User: Which surface of the FAD assembly factor SdhE from Commensalibacter does this 68-residue minibinder cover?

Target: MDQKENMMDLEIRKRRVLYQANHRGTYEADLMIGRFASEYVPAMDEQELDVLEHIMSFDDADLTLWLTGFKEIPTSLNSPMIQKMCDFAKTIHSKA

Starting binder: PEYEAIARFLKRVAERDPEVRRNVVRRSADAVLELRRTGDFEGLSEIAKAALRLARFFPDEVRRELRQ

A model of the two together, with the target as the first chain:
């Protein structure tokens, strides 16, 4: 597969992921998911985007509870990506 | 502040989800103990500030947790 074509496809995918992350529709989801994506998606590869998009497919209520630690993260979602999202969520509100 | 929005969301969920309620009570008690030790509300994480605010909605449960 041509690396230039992979990079073009990846850039288009990143724009889509950023749009979806920032159009969740709740204040807490925009903070935790939208801001996380804005910070980290630009540097992600395809495998990282696969994992992030899977996590983003869950309901915002579930994601909010998992990322804040008020409900146990399902074992199937336990990954470096969701841990990074949890770590990011801890830091968001200290900068406002 | 951001912790107030998170607290309102968590309160709504804790009213109908026992796992979330137990974790809210535990984390609220932890936040009370941390504040007592440090005297520094601004030094609490925003999640700990949210949990501390939630203690007002479950006062008997938090007090019971603190007795352990």

Expert: It covers helical surface around target Tyr27 and Leu65, the loop carrying Phe70 and Lys71, and the tail near His93. All structures and binding effects here, however plausible, are computed rather than measured. Each swap is made in the reference, the best design so far, and judged against it.

User: Binder Val24 rests on target Phe70. Weaker or stronger: the binder with valine 24 to isoleucine?

Expert: Predicted weaker, so the start remains the reference. No reliable bound arrangement emerges, perhaps because the extra methyl group is hard to fit.

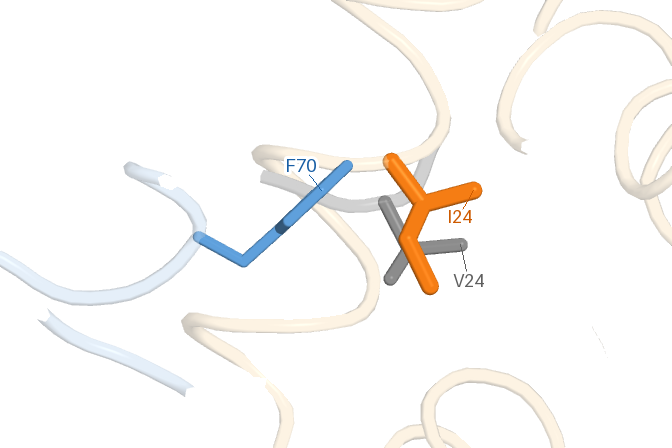
Valine 24 to isoleucine beside target Phe70, with the old side chain gray, the new one orange and the target blue. Each close-up shows one of several predicted models, with close polar atoms joined by dashes; the text counts only contacts that most of the models share.

User: Binder Val13, in the first helix, touches target Leu65. Is the valine 13 to glutamine variant worse at binding than the reference?

Expert: No, it is predicted to be far better, and becomes the reference. Gln13 still touches Leu65, but the binder shifts: its Glu2 hydrogen-bonds to target Tyr27, and its Glu46 and Ile47 make new contacts with target His93. The gain may come from this repositioning.

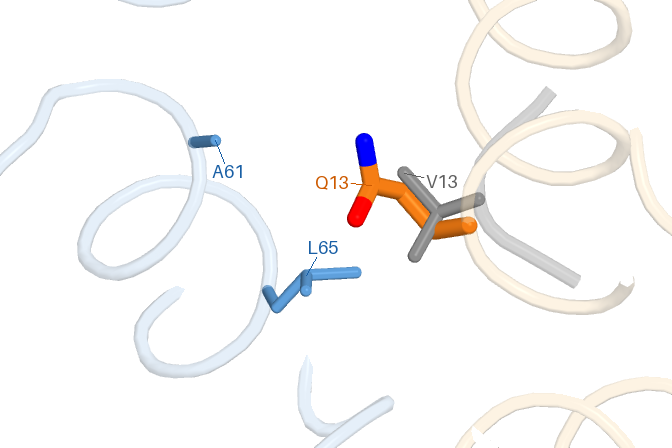
Valine 13 to glutamine, with target Ala61 and Leu65.

User: Binder Phe57, in the third helix, has no lasting target contact. Briefly: phenylalanine 57 to aspartate and binding?

Expert: Essentially no predicted effect, and the reference stands. Aspartate also stays clear of the target, while binder Glu46 loses its backbone hydrogen bond to target His93 at no apparent cost.

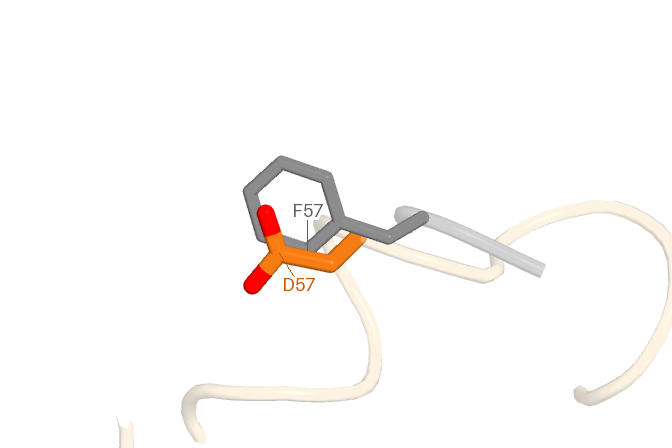
Phenylalanine 57 to aspartate, with no target residue near enough to draw.

User: Binder Ile6 lies against target Glu28. Is the isoleucine 6 to arginine variant predicted to be the better binder?

Expert: No, predicted worse. Arginine keeps the contact and adds a salt bridge to Glu28, but that probably fails to repay the loss of a compact hydrophobic side chain.

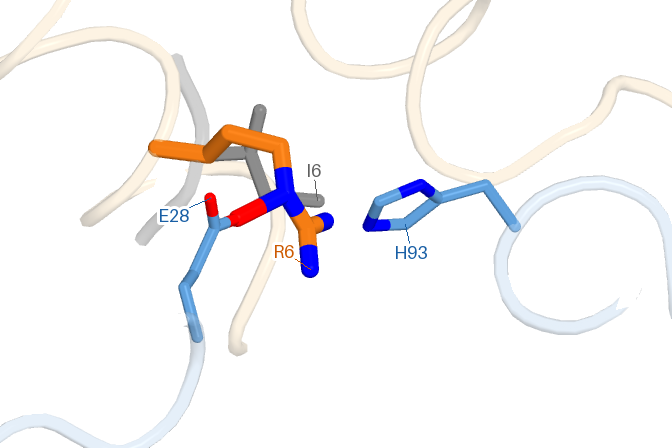
Isoleucine 6 to arginine, with target Glu28 and His93.

User: Binder Glu19, in the second helix, touches target Lys71 and hydrogen-bonds to the backbone of target Glu72, despite their like charges. What consequence does glutamate 19 to lysine have?

Expert: Predicted binding becomes weaker. Lysine finds no steady partner, the binder shifts, and its Asp17 loses a salt bridge to target Lys71. Glutamate's contacts seem to outweigh the nearby repulsion.

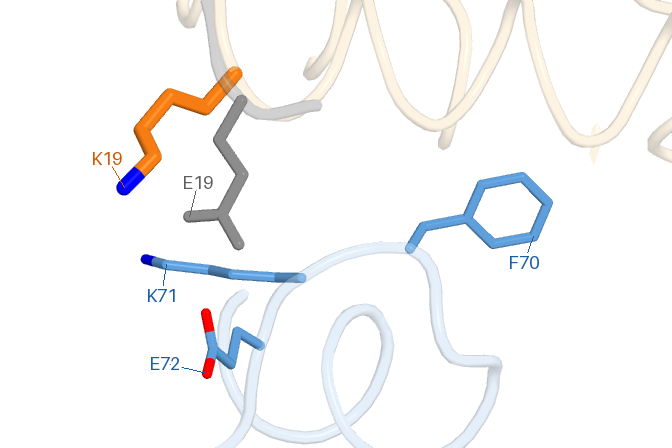
Glutamate 19 to lysine, with target Phe70, Lys71 and Glu72.

User: Binder Asn23 sits against target Phe70 and hydrogen-bonds to its backbone. Weaker or stronger with asparagine 23 to tyrosine?

Expert: Far weaker, by prediction. Tyrosine loses that bond and meets target Leu65 and Lys71 instead, while the binder moves and its Glu2 leaves target Tyr27. A bulky ring probably cannot replace the small amide.

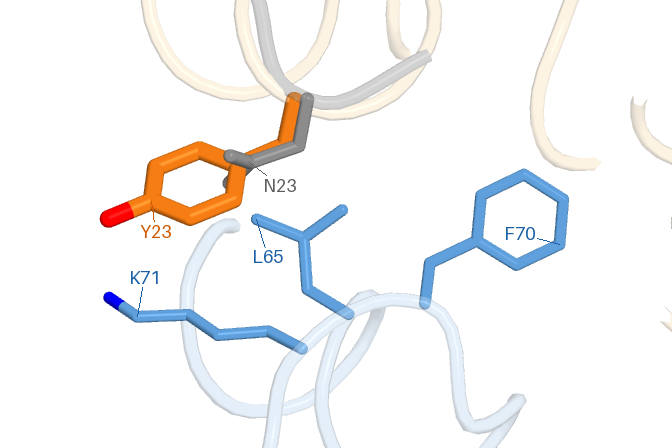
Asparagine 23 to tyrosine, with the old binder overlaid on the new pose, near target Leu65, Phe70 and Lys71.

User: Back at binder Glu19, which contacts target Lys71 and Glu72, is the glutamate 19 to leucine variant worse than the reference?

Expert: Yes, it is predicted to bind worse. As with lysine, the local contacts and the binder's Asp17 salt bridge disappear. Both swaps remove the repulsion, which suggests that glutamate's hold on this loop matters more.

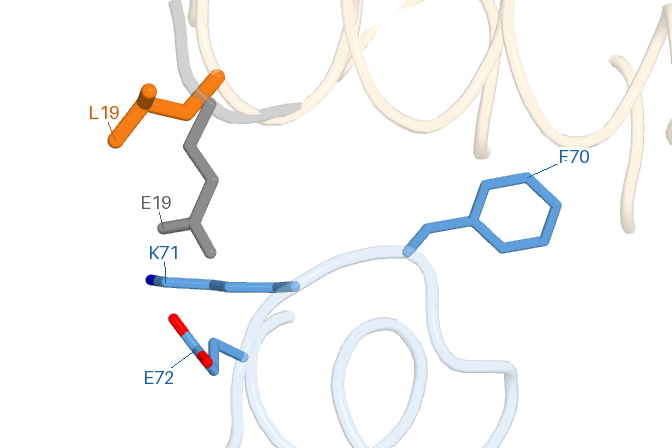
Glutamate 19 to leucine, with target Phe70, Lys71 and Glu72.

User: Briefly: isoleucine 6 to glutamine, where the binder touches target Glu28, and binding?

Expert: The swap is predicted to impair it greatly. Glutamine still reaches Glu28, but binder Glu2 loses its hydrogen bond to target Tyr27. Together with arginine, this suggests a preference for a hydrophobic residue here.

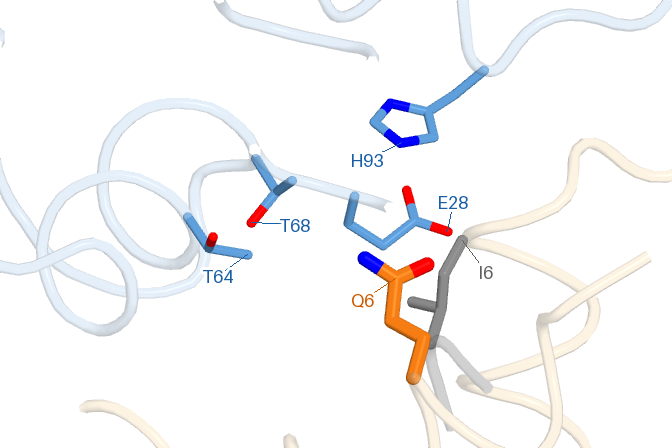
Isoleucine 6 to glutamine, with target Glu28, Thr64, Thr68 and His93.

User: Binder Glu46, in the third helix, touches target Ala96 and shares a backbone hydrogen bond with target His93. Is the glutamate 46 to leucine variant predicted to be the better binder?

Expert: Yes, predicted better, and this design becomes the reference. In a shifted pose, leucine nestles against target Leu31 and Ile92, and its backbone pairs with Ile92. Those nonpolar side chains likely suit leucine better than a carboxylate.

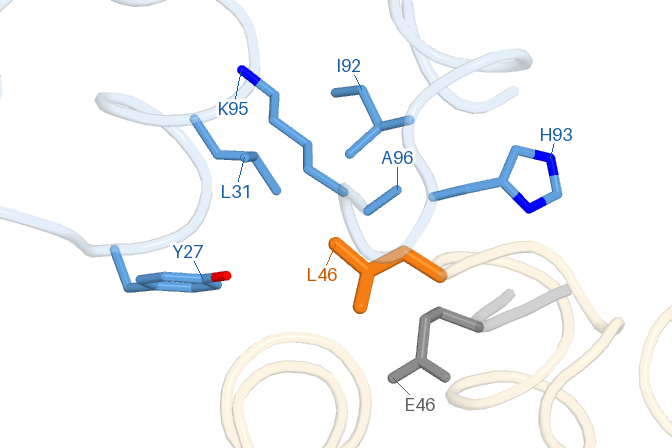
Glutamate 46 to leucine, with target residues including Leu31, Ile92, His93 and Ala96.

User: Binder Phe57 still has no steady target contact. What does phenylalanine 57 to aspartate do to binding in this reference?

Expert: Predicted binding becomes stronger, and the swap is kept. Aspartate has no steady partner either, so the contacts do not explain the gain. The same swap was neutral earlier, so its effect may depend on the surrounding design.

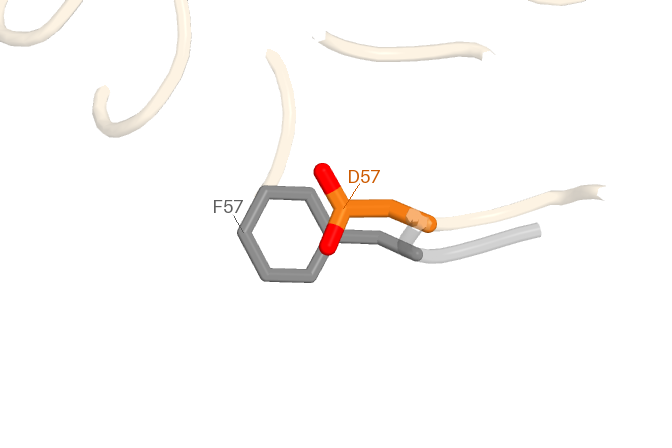
Phenylalanine 57 to aspartate, with no target residue close enough to show.

User: Binder Ala5 touches target Tyr27. Weaker or stronger: the binder with alanine 5 to leucine?

Expert: Neither, in the predictions, so alanine stays. Leucine meets the same tyrosine, and its extra bulk appears to add little.

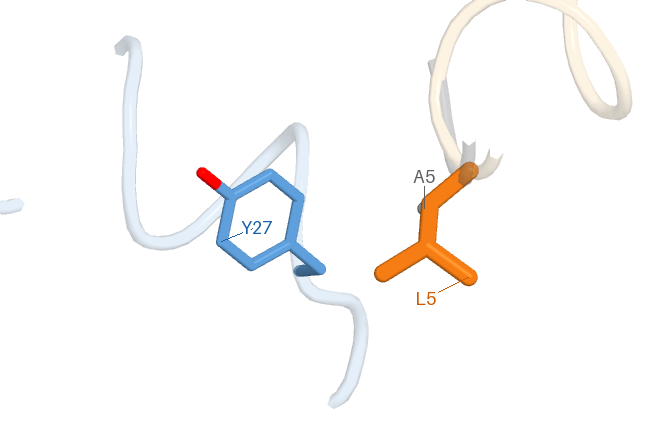
Alanine 5 to leucine, with target Tyr27.

User: Binder Asn23 still bonds to the backbone of target Phe70. Is the asparagine 23 to phenylalanine variant worse at binding than the reference?

Expert: Yes, predicted worse. The ring touches target Phe70, Lys71 and Glu72, but the hydrogen bond goes, as does the binder's Asp17 salt bridge. As with tyrosine, aromatic surface seems a poor trade for a well-placed amide.

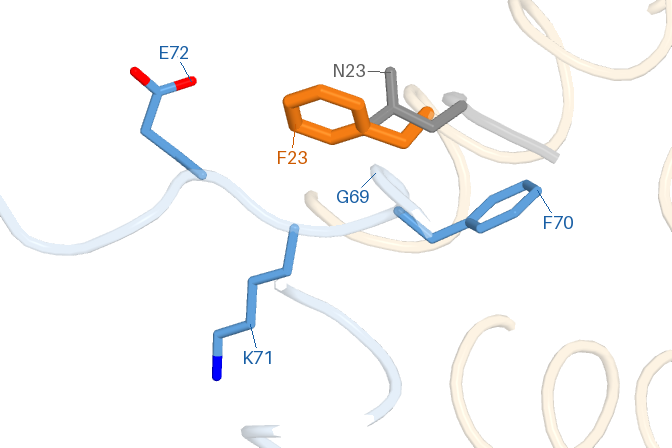
Asparagine 23 to phenylalanine, with target Gly69, Phe70, Lys71 and Glu72.

User: Binder Ser45, in the loop before the third helix, touches target His93. Briefly: serine 45 to tyrosine and binding?

Expert: It improves predicted binding and joins the reference. Tyrosine lies against both Thr91 and His93 of the target, and binder Lys49 gains contact with target Ser94. The larger side chain plausibly covers more of the tail.

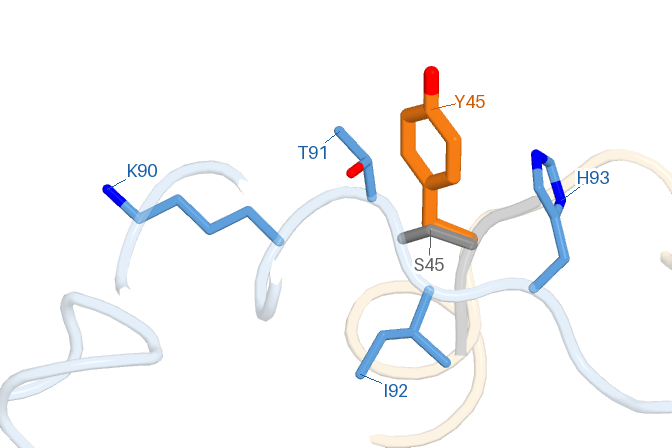
Serine 45 to tyrosine, with target Lys90, Thr91, Ile92 and His93.

User: Binder Gly43, in the same loop, only grazes target His93. Is the glycine 43 to isoleucine variant predicted to bind better?

Expert: No, predicted far worse, with no dependable placement on the target. The loop may need glycine's backbone freedom, or may lack room for a branched side chain.

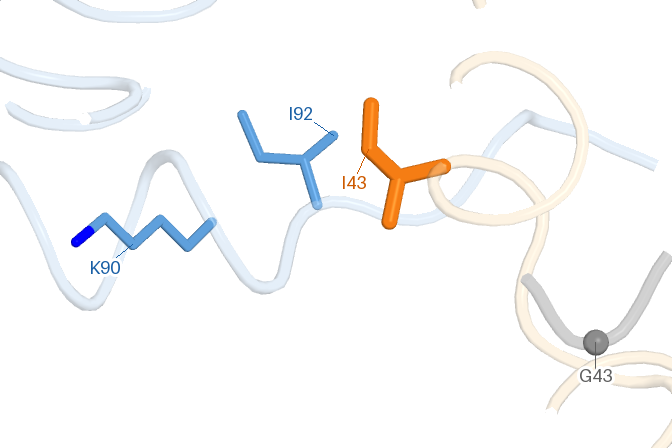
Glycine 43 to isoleucine, overlaid on the earlier design's pose, with target Lys90 and Ile92.

User: Binder Leu46 contacts target Leu31, Ile92 and Ser94. What consequence does leucine 46 to tyrosine have?

Expert: Modelled binding becomes far weaker, and the bound arrangement is too uncertain to read. Since leucine outdoes both glutamate and tyrosine, the site probably suits a nonpolar side chain of moderate size.

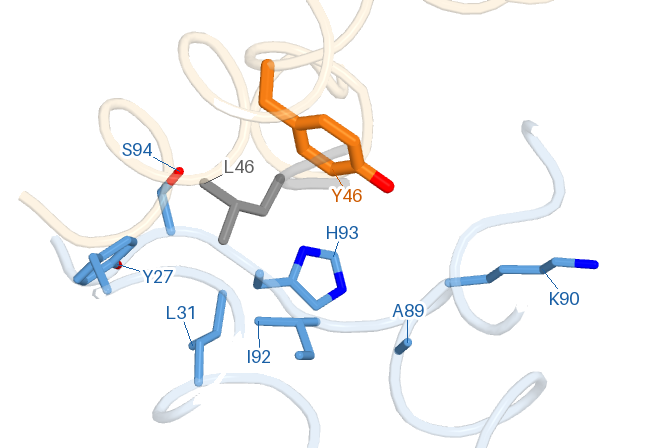
Leucine 46 to tyrosine, overlaid on the earlier design's pose, with target residues including Leu31, Ile92 and Ser94.

User: Binder Glu2 touches target Tyr27 and Lys95, hydrogen-bonding to the tyrosine and to the lysine's backbone. Weaker or stronger with glutamate 2 to aspartate?

Expert: Predicted far weaker, with no trustworthy pose. Aspartate keeps the charge but is one carbon shorter, so it may be unable to reach both partners.

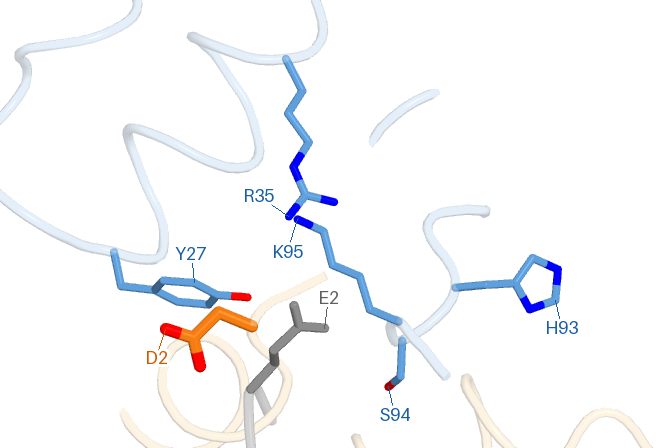
Glutamate 2 to aspartate, overlaid on the earlier design's pose, with target residues including Tyr27, Arg35 and Lys95.

User: Binder Val24 still rests on target Phe70. Is the valine 24 to isoleucine variant worse than the present reference?

Expert: Yes, predicted far worse. Isoleucine keeps that contact, but binder Glu2, Val20 and Lys49 no longer lie against target Lys95, Lys71 and Ser94, respectively. The swap loses in both settings, suggesting that added bulk here disturbs the wider fit.

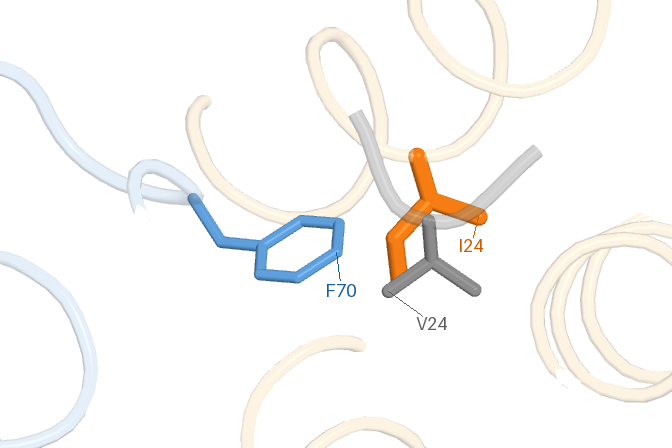
Valine 24 to isoleucine, with target Phe70.

User: Binder Lys49 touches and hydrogen-bonds to target Ser94. Briefly: lysine 49 to leucine and binding?

Expert: It sharply impairs predicted binding. Leucine has no lasting contact, and binder Glu2 and Ala5 let go of target Lys95 and Tyr27, respectively. Lysine's long, polar side chain may help hold the tail in place.

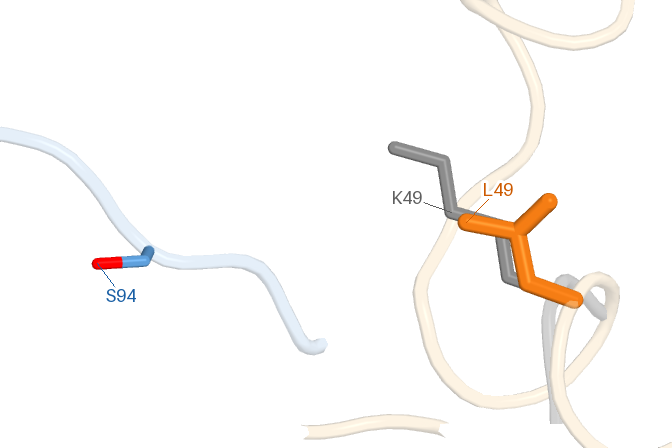
Lysine 49 to leucine, with target Ser94.

User: Which design ranks best overall?

Expert: The one combining valine 13 to glutamine, serine 45 to tyrosine, glutamate 46 to leucine and phenylalanine 57 to aspartate. It is predicted to bind far better than the start, with a confidently modelled interface.

Its sequence: PEYEAIARFLKRQAERDPEVRRNVVRRSADAVLELRRTGDFEGLYLIAKAALRLARDFPDEVRRELRQ

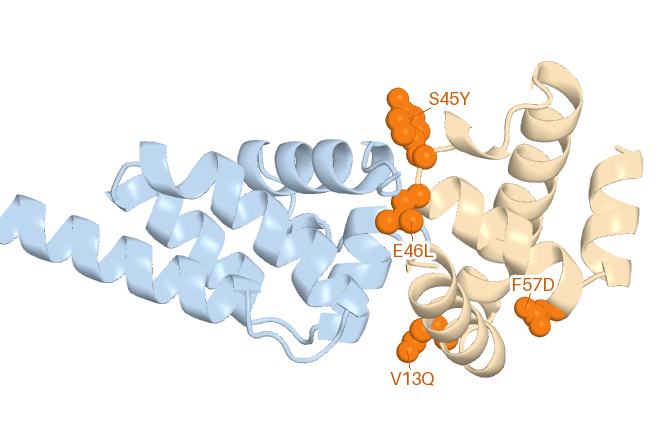
The whole final complex, with the target pale blue, the binder pale orange and side chains that differ from the start as orange spheres.

User: What does this target want from a binder?

Expert: At the target's Phe70 loop, the predictions favor binder Asn23, Glu19 and Asp17 for backbone hydrogen bonds and a salt bridge, with a small Val24 against the ring. Binder Leu10, Arg27 and Ile47 also surround Phe70, and Phe9 and Val20 meet target Leu65, though no swap tests these.

Along the target's helices, they favor binder Gln13, a hydrophobic Ile6 and a Glu2 long enough to link target Tyr27 with Lys95. At the tail, they favor an aromatic Tyr45, a medium-sized nonpolar Leu46 and a hydrogen-bonding Lys49 on the binder, with Gly43 retained. Away from the interface, binder Asp57 helps in only one of two settings.

The predictions argue against extra bulk at binder positions 24 and 43, aromatic rings at 23 and 46, polar residues at 6, a shorter acid at 2, and giving up the hydrogen bonds at 19 and 49.